# Reshaping a nanobody against the sulfur carrier protein ThiS

The starting design was a 114-residue nanobody set against the strands and neighbouring loops of ThiS, a sulfur carrier protein from Actinomycetes. Every structure and outcome here came from computation, not measurement.

Target sequence: MKPSPDTVRTGPAVSVNGETRSLARDTTLAELVATLSASPSGVAAAVNESVVPRGEWHRTTLTDGDRVEVLTAVQGG

Starting nanobody: QVQLVETGGGLVQPGGSLRLSCTASGFSLSHSILTWYRQAPGKQRELVAVIDTGDGSTNYTDSVRGRFTISRDNTKNMVYLQMNSLKPEDTAVYYCNVYGVSSWGQGTQVTVSS

Predicted structure:
């Protein structure tokens, strides 16, 4: 039977807006944002107090202990 | 030399308003991502607002949404943070920053107290 517990690799644990998330290894910021918003339009993201331009999300790999802040557009009533 | 200077802080009563300014020198804001952060005593610096001057998009943290407005004036190389309906929990040193600039300025103190 697979999988073997001894070969399980946990990806990095990051903070996203103060909540811990476990990610697959080599998860990019683009992939993380896609889980939070259906559209990247109107989204800003920062890693460790450094804003990351949207064009760089795809090559920004998240590592264990990263602090991610994601600001999305939300219409209030 | 690249420089960002924050001004406009002060003491204000709850419910009051302040407008912070961030003046840039040494570079053009026309294709920049500008941020406002704040740091209250004993807390981590937190992201408050973002403006992408390339597409004009703005974003806010939930605790200030509907109360704060980030804006820019590219002709004056300035970014503003209009803060309305101020609350004691908004008390902090406010910093502006730009993508690619690794240093932080001195910030401007905002104090909301009766």
């Amino acid at each position: 039977m697979k999988p073997s517990p001894d070969t399980v690799r946990t990806g990095p644990a990051v903070s996203v807006n103060g909540e811990t998330r476990s990610l697959a290894r080599d998860t990019t910021l683009a992939e993380l944002v896609a889980t939070l918003s259906a559209s990247p339009s109107g989204v800003a993201a920062a890693v460790n107090e450094s804003v990351v331009p949207r064009g760089e999300w795809h090559r920004t790999t998240l590592t264990d202990g990263d602090r991610v802040e994601v600001l999305t557009a939300v219409q209030g009533g | 030399q690249v420089q960002l200077v924050e001004t406009g802080g002060g003491l204000v009563q709850p419910g009051g308003s302040l407008r912070l300014s961030c003046t840039a020198s040494g570079f053009s804001l026309s294709h920049s991502i500008l941020t406002w952060y704040r740091q209250a005593p004993g807390k981590q610096r937190e992201l408050v607002a973002v403006i992408d001057t390339g597409d004009g998009s703005t974003n806010y943290t939930d605790s200030v949404r509907g109360r704060f407005t980030i804006s820019r004036d590219n002709t004056k190389n300035m970014v503003y943070l209009q803060m309305n309906s101020l609350k004691p929990e908004d008390t902090a040193v406010y910093y502006c920053n730009v993508y690619g600039v690794s240093s932080w300025g001195q910030g401007t103190q905002v104090t909301v107290s009766s």

Residues are numbered sequentially along each chain, without an antibody scheme. The nanobody's Ile33 (CDR1) and Tyr99 (CDR3) rested on target Val51 and Pro53, with Thr35 also touching that valine and Tyr99 hydrogen bonding to target Glu56. In CDR2, Val50 met target Ala44, Asp55 formed a salt bridge with target Arg54, and Asn59 lay across target Val43, Ala44 and Leu71. Framework residues added contacts with target Glu49, Arg67, Glu69, Leu71, Thr72 and Val74.

Each candidate carried two nanobody mutations and was compared with the baseline, the best design up to that point.

## Glutamine in place of Asp55, aspartate in place of Asn59

Honestly, this candidate looked like a step backward in predicted binding. It had no reliable placement on ThiS, so explanations are inferences. Glutamine gave up the charge that paired with target Arg54, while aspartate brought a charge to the greasy patch around target Leu71.

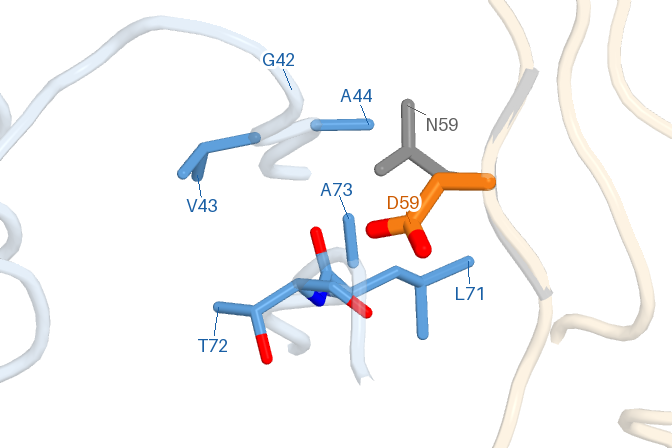
Aspartate at 59 laid onto the baseline pose near target Val43, Ala44 and Leu71, with the old side chain gray, the new orange and the target blue. Here and below, any dashes link polar atoms that lie close in one sampled model; the text counts only contacts that most of the models share.

## Glutamate in place of Asn59, arginine in place of Tyr99

With these mutations, the nanobody was predicted to bind far worse. No dependable pose emerged. Both sites had touched nonpolar target side chains, Leu71 and Val51 among them, where charged groups may have shed water for little return.

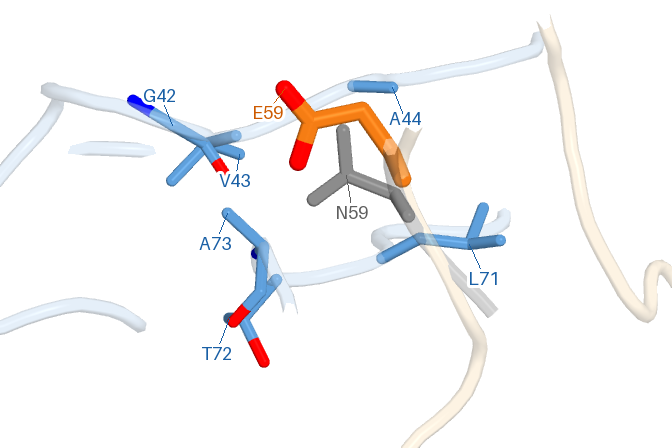
Glutamate at 59 beside target Val43, Ala44 and Leu71.

## Tryptophan in place of Ile33, tyrosine in place of Val50

This mutant was expected to bind less avidly than the baseline. Its position on the target was uncertain. The original side chains had fitted against target Val51, Pro53 and Ala44, and large rings may have held the surfaces apart.

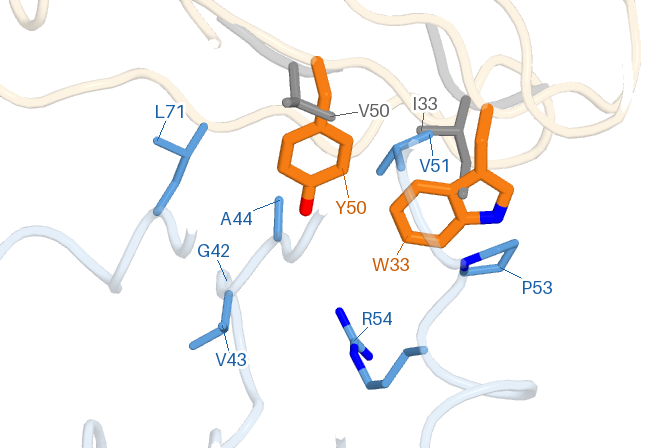
Tryptophan at 33 and tyrosine at 50 with target Ala44, Val51 and Pro53.

## Isoleucine in place of Val50, lysine in place of Asp55

In the modelling, this looked like a long step backward, without a settled pose. Isoleucine added just one carbon beside target Ala44. Lysine, however, reversed the charge facing target Arg54, possibly turning attraction into repulsion.

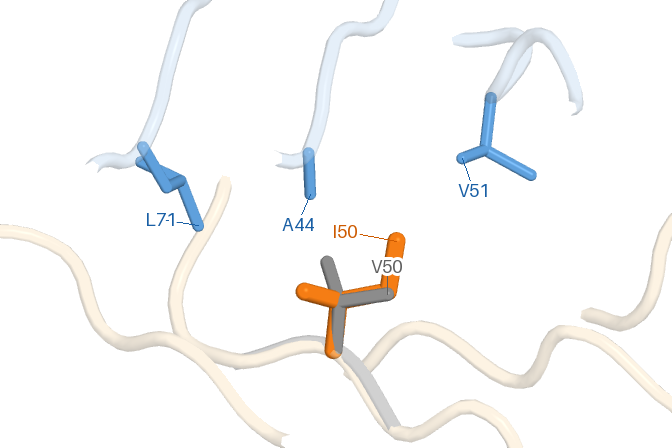
Isoleucine at 50 laid onto the baseline pose near target Ala44, Val51 and Leu71.

## Lysines in place of Asn59 and Tyr99

With two new lysines, the nanobody plausibly bound worse, by prediction. Its docking was unresolved. Lysine at 99 could in principle reach target Glu56, but the one at 59 had no obvious acidic partner among target Val43, Ala44 and Leu71.

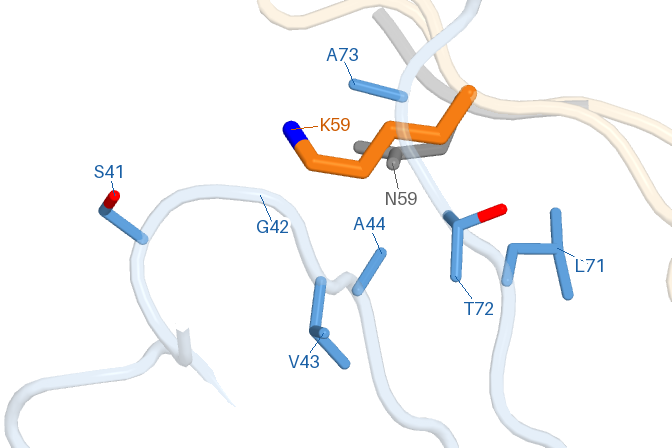
Lysine at 59 beside target Val43, Ala44 and Leu71.

## Tyrosine in place of Asn59, phenylalanine in place of Tyr99

This candidate was predicted to bind far less avidly than the baseline, and no trustworthy complex formed. Phenylalanine lacked the hydroxyl for hydrogen bonding to target Glu56, and tyrosine may have been too bulky beside target Ala44 and Leu71.

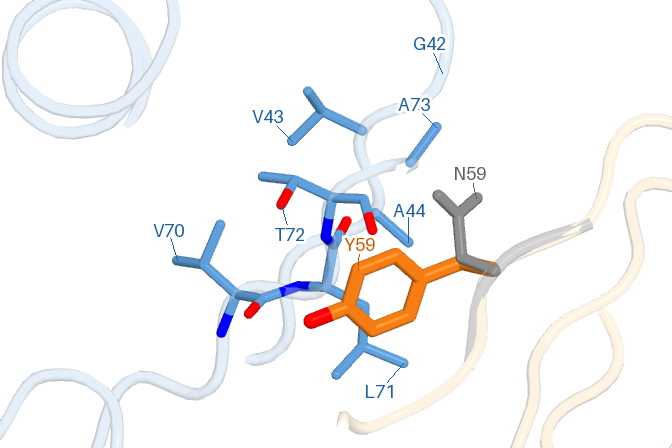
Tyrosine at 59 laid onto the baseline pose near target Val43, Ala44 and Leu71.

## Aspartate in place of Ile33, methionine in place of Tyr99

The computed result looked like a step backward, with the binding geometry left unclear. Both original residues had covered target Val51 and Pro53. Methionine stayed greasy, but aspartate seemed a poor match for that hydrocarbon surface.

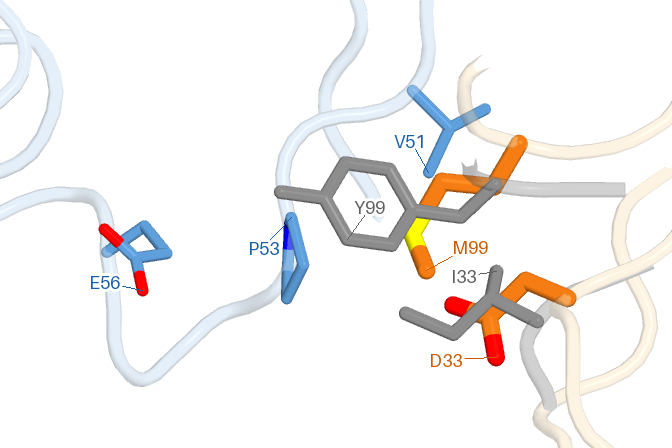
Methionine at 99 and aspartate at 33 with target Val51, Pro53 and Glu56.

## Leucine in place of Ile33, valine in place of Asn59

With this pair, the nanobody was predicted to bind better. Leucine kept isoleucine's contacts with target Val51 and Pro53. Valine retained target Ala44 and Leu71, lost Val43, and picked up Gly42 and Thr72. A compact nonpolar side chain plausibly suited that patch better than an amide, though leucine may have contributed too. Both mutations entered the baseline, where Tyr99 now touched only target Pro53.

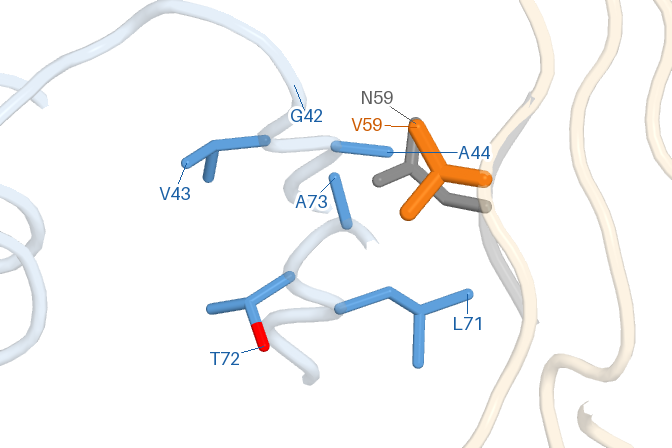
Valine at 59 with target Gly42, Ala44, Leu71 and Thr72.

## Aspartate in place of Thr35, phenylalanine in place of Tyr99

This mutant was expected to bind far less avidly than the new baseline. It could not be placed with confidence. Aspartate put a charge where threonine had touched target Val51, a likely cost, while phenylalanine kept the ring that had met target Pro53.

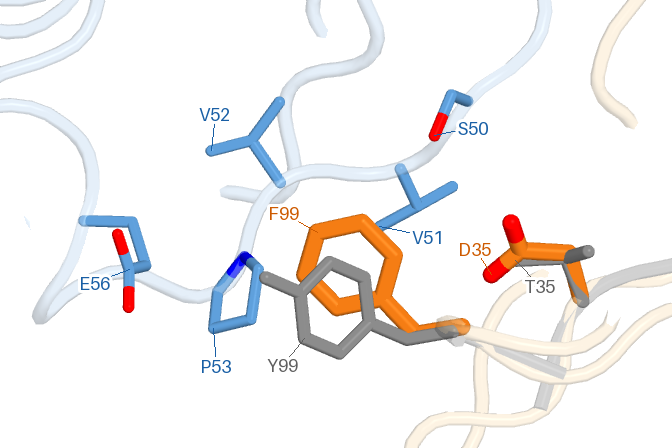
Phenylalanine at 99 and aspartate at 35 laid onto the baseline pose near target Val51 and Pro53.

## Phenylalanine in place of Leu33, isoleucine in place of Thr35

Frankly, the prediction looked like a major setback, and the pose was in doubt. Both mutations enlarged side chains that already touched target Val51. Crowding may have outweighed any benefit from extra hydrophobic surface.

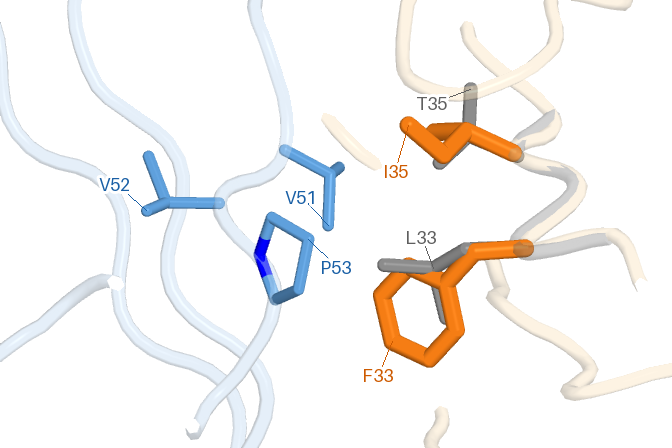
Phenylalanine at 33 and isoleucine at 35 laid onto the baseline pose near target Val51 and Pro53.

## Leucines in place of Thr35 and Val59

With these leucines, the nanobody was computed to bind far worse. No convincing arrangement appeared. Each reached farther than the residue it replaced, perhaps too far against target Val51 at one site or Ala44 and Leu71 at the other.

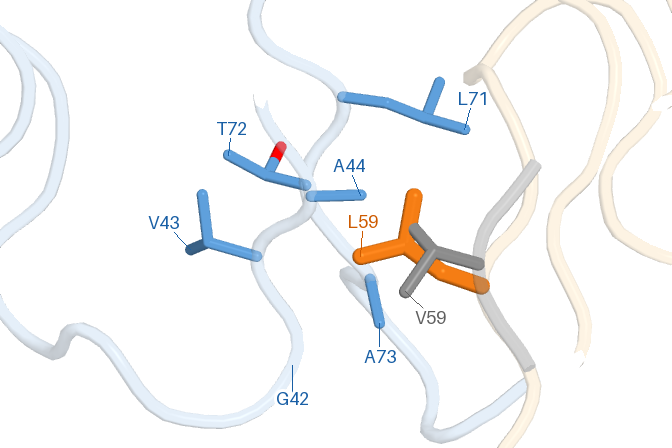
Leucine at 59 beside target Gly42, Ala44, Leu71 and Thr72.

## Asparagine in place of Val59, arginine in place of Tyr99

This candidate was predicted to bind less avidly than the baseline. Arginine kept contact with target Pro53 and formed a salt bridge with Glu56, while the nanobody's Tyr37 gained a hydrogen bond to target Glu69. Asparagine, though, lost target Gly42 and Thr72. The new polar contacts apparently did not make up the difference.

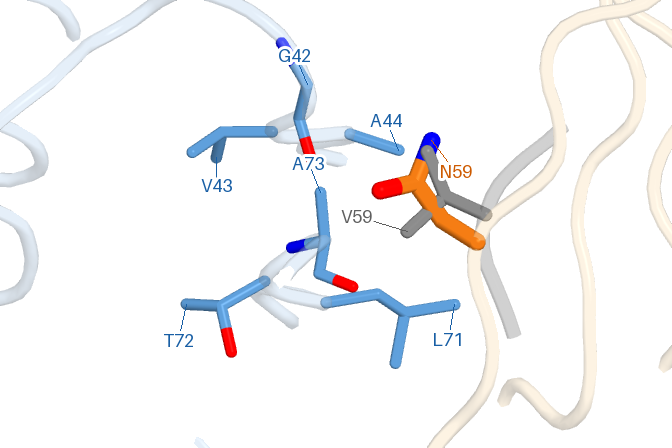
Asparagine at 59 with target Gly42, Ala44, Leu71 and Thr72.

## Arginine in place of Leu33, tryptophan in place of Tyr99

This looked like a steep drop in predicted binding, with no consistent fit to ThiS. Arginine replaced leucine's nonpolar contact with target Val51 and Pro53, and tryptophan added bulk by the same proline. Either could have disrupted the packing.

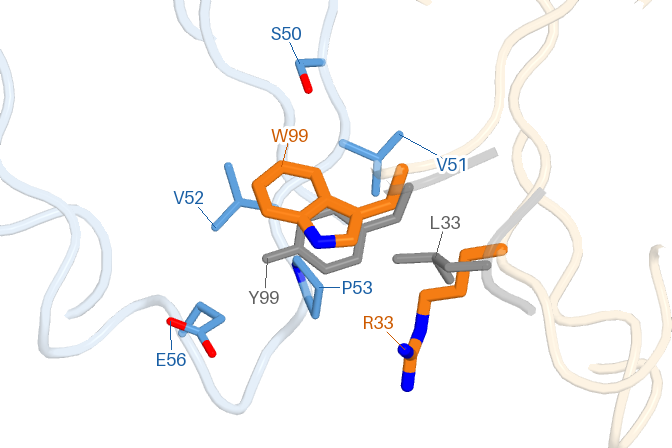
Tryptophan at 99 and arginine at 33 with target Val51, Pro53 and Glu56.

## Asparagines in place of His31 and Tyr99

With these asparagines, the nanobody plausibly bound better, according to the prediction. Position 31, in CDR1, had no persistent target contact before or after. Asn99 touched target Pro53 just as tyrosine had, suggesting that a ring was unnecessary there. The contacts did not explain the gain. Both mutations were carried forward.

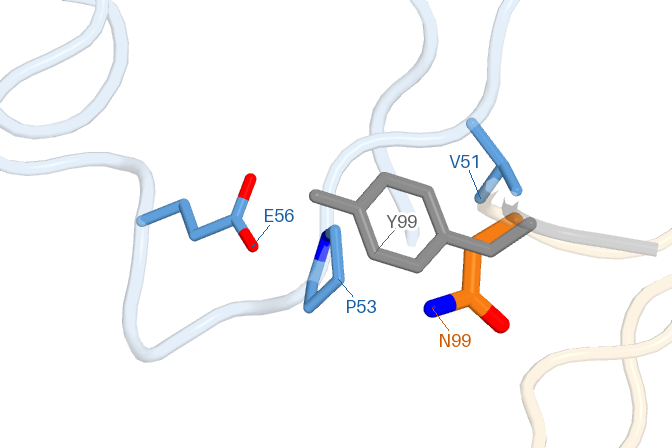
Asparagine at 99 with target Val51, Pro53 and Glu56.

## Tyrosine in place of Val50, isoleucine in place of Asn99

This mutant was expected to bind far less avidly than the baseline. Its orientation remained undetermined. Tyrosine at 50 had now appeared in two losing pairs, hinting at limited room over target Ala44, although isoleucine beside target Pro53 could have shared the blame.

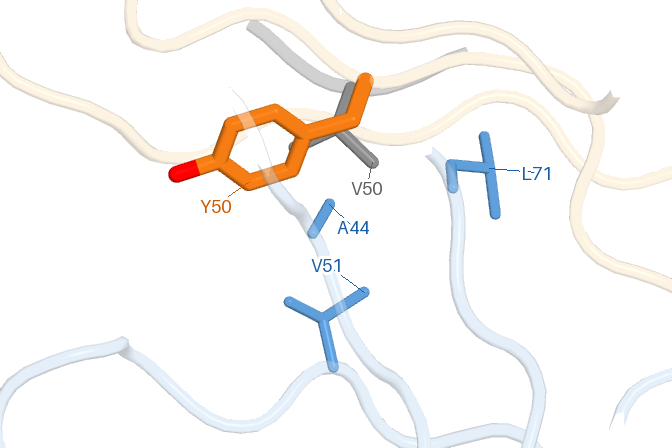
Tyrosine at 50 beside target Ala44, Val51 and Leu71.

## Asparagine in place of Val59, tyrosine in place of Asn99

Restoring these starting residues looked like a step backward in the modelling. Tyrosine kept target Pro53 and hydrogen bonded to Glu56, but asparagine again lost target Gly42 and Thr72. The repeat suggested that valine's broader packing mattered more than reaching the glutamate.

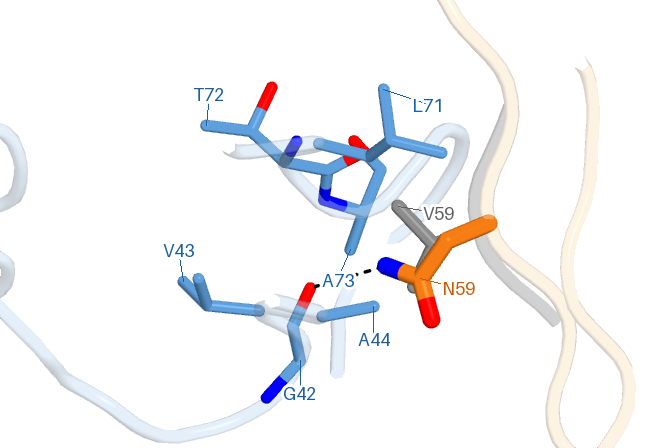
Asparagine at 59 beside target Gly42, Ala44, Leu71 and Thr72.

## Isoleucine in place of Leu29, asparagine in place of Thr35

With these mutations, the nanobody was predicted to bind better. Neither residue at 29, in CDR1, made lasting target contact, and Asn35 touched target Val51 as threonine had. Elsewhere, the nanobody's Tyr37 gained packing and a hydrogen bond with target Glu69, and its Leu47 reached target Val51. The pair may have helped the framework settle closer, and both were kept.

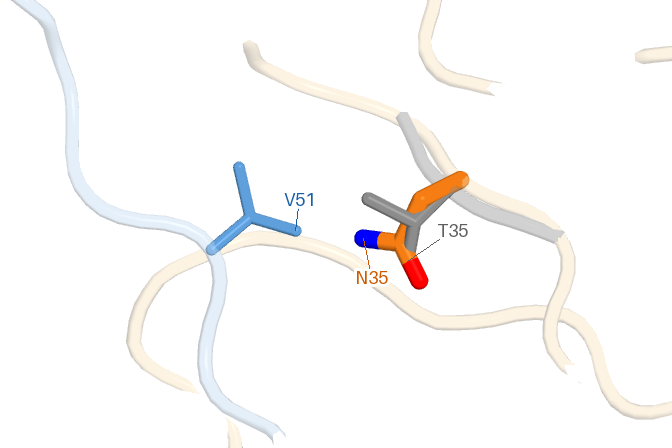
Asparagine at 35 beside target Val51.

## What ThiS wants from a binder

That last candidate was the best overall, with a confidently modelled interface and far better predicted binding than the start. It carried Ile29, Asn31, Leu33, Asn35, Val59 and Asn99.

Final nanobody: QVQLVETGGGLVQPGGSLRLSCTASGFSISNSLLNWYRQAPGKQRELVAVIDTGDGSTVYTDSVRGRFTISRDNTKNMVYLQMNSLKPEDTAVYYCNVNGVSSWGQGTQVTVSS

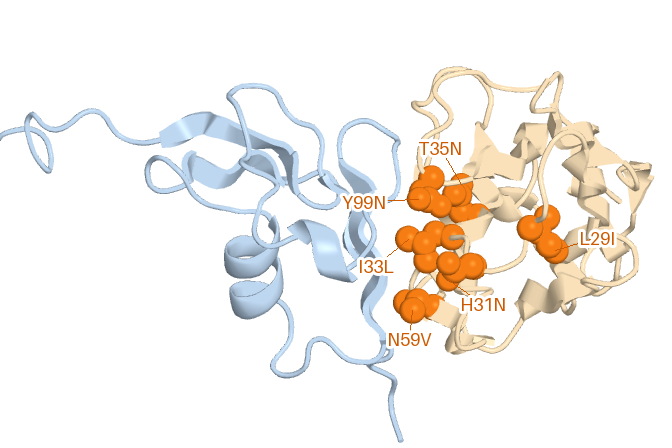
The final complex, with ThiS pale blue, the nanobody pale orange and the mutated side chains as orange spheres.

The predictions favored modest side chains on two nonpolar patches. Over target Val51 and Pro53, that meant aliphatic leucine at nanobody position 33 and small, neutral asparagines at 35 and 99. Around target Ala44 and Leu71, it meant compact valines at 50 and 59.

The unmutated framework supplied the polar anchors. Tyr37 hydrogen bonded to target Glu69, as did the backbone of Leu47. Arg45 formed a salt bridge with target Glu49 and a backbone hydrogen bond to Arg67, while Arg65 bonded to the backbone of target Thr72. Gln44 and Trp104 added packing against target Arg67 and Glu49, respectively.

Because mutations came in pairs, individual preferences remain inferences. Still, the predictions favored avoiding charges at nanobody positions 33, 35, 59 and 99, new aromatic rings at 33, 50 and 59, and larger hydrophobes at 35 and 59. They also favored keeping Asp55, and preserving close packing over reaching for target Glu56.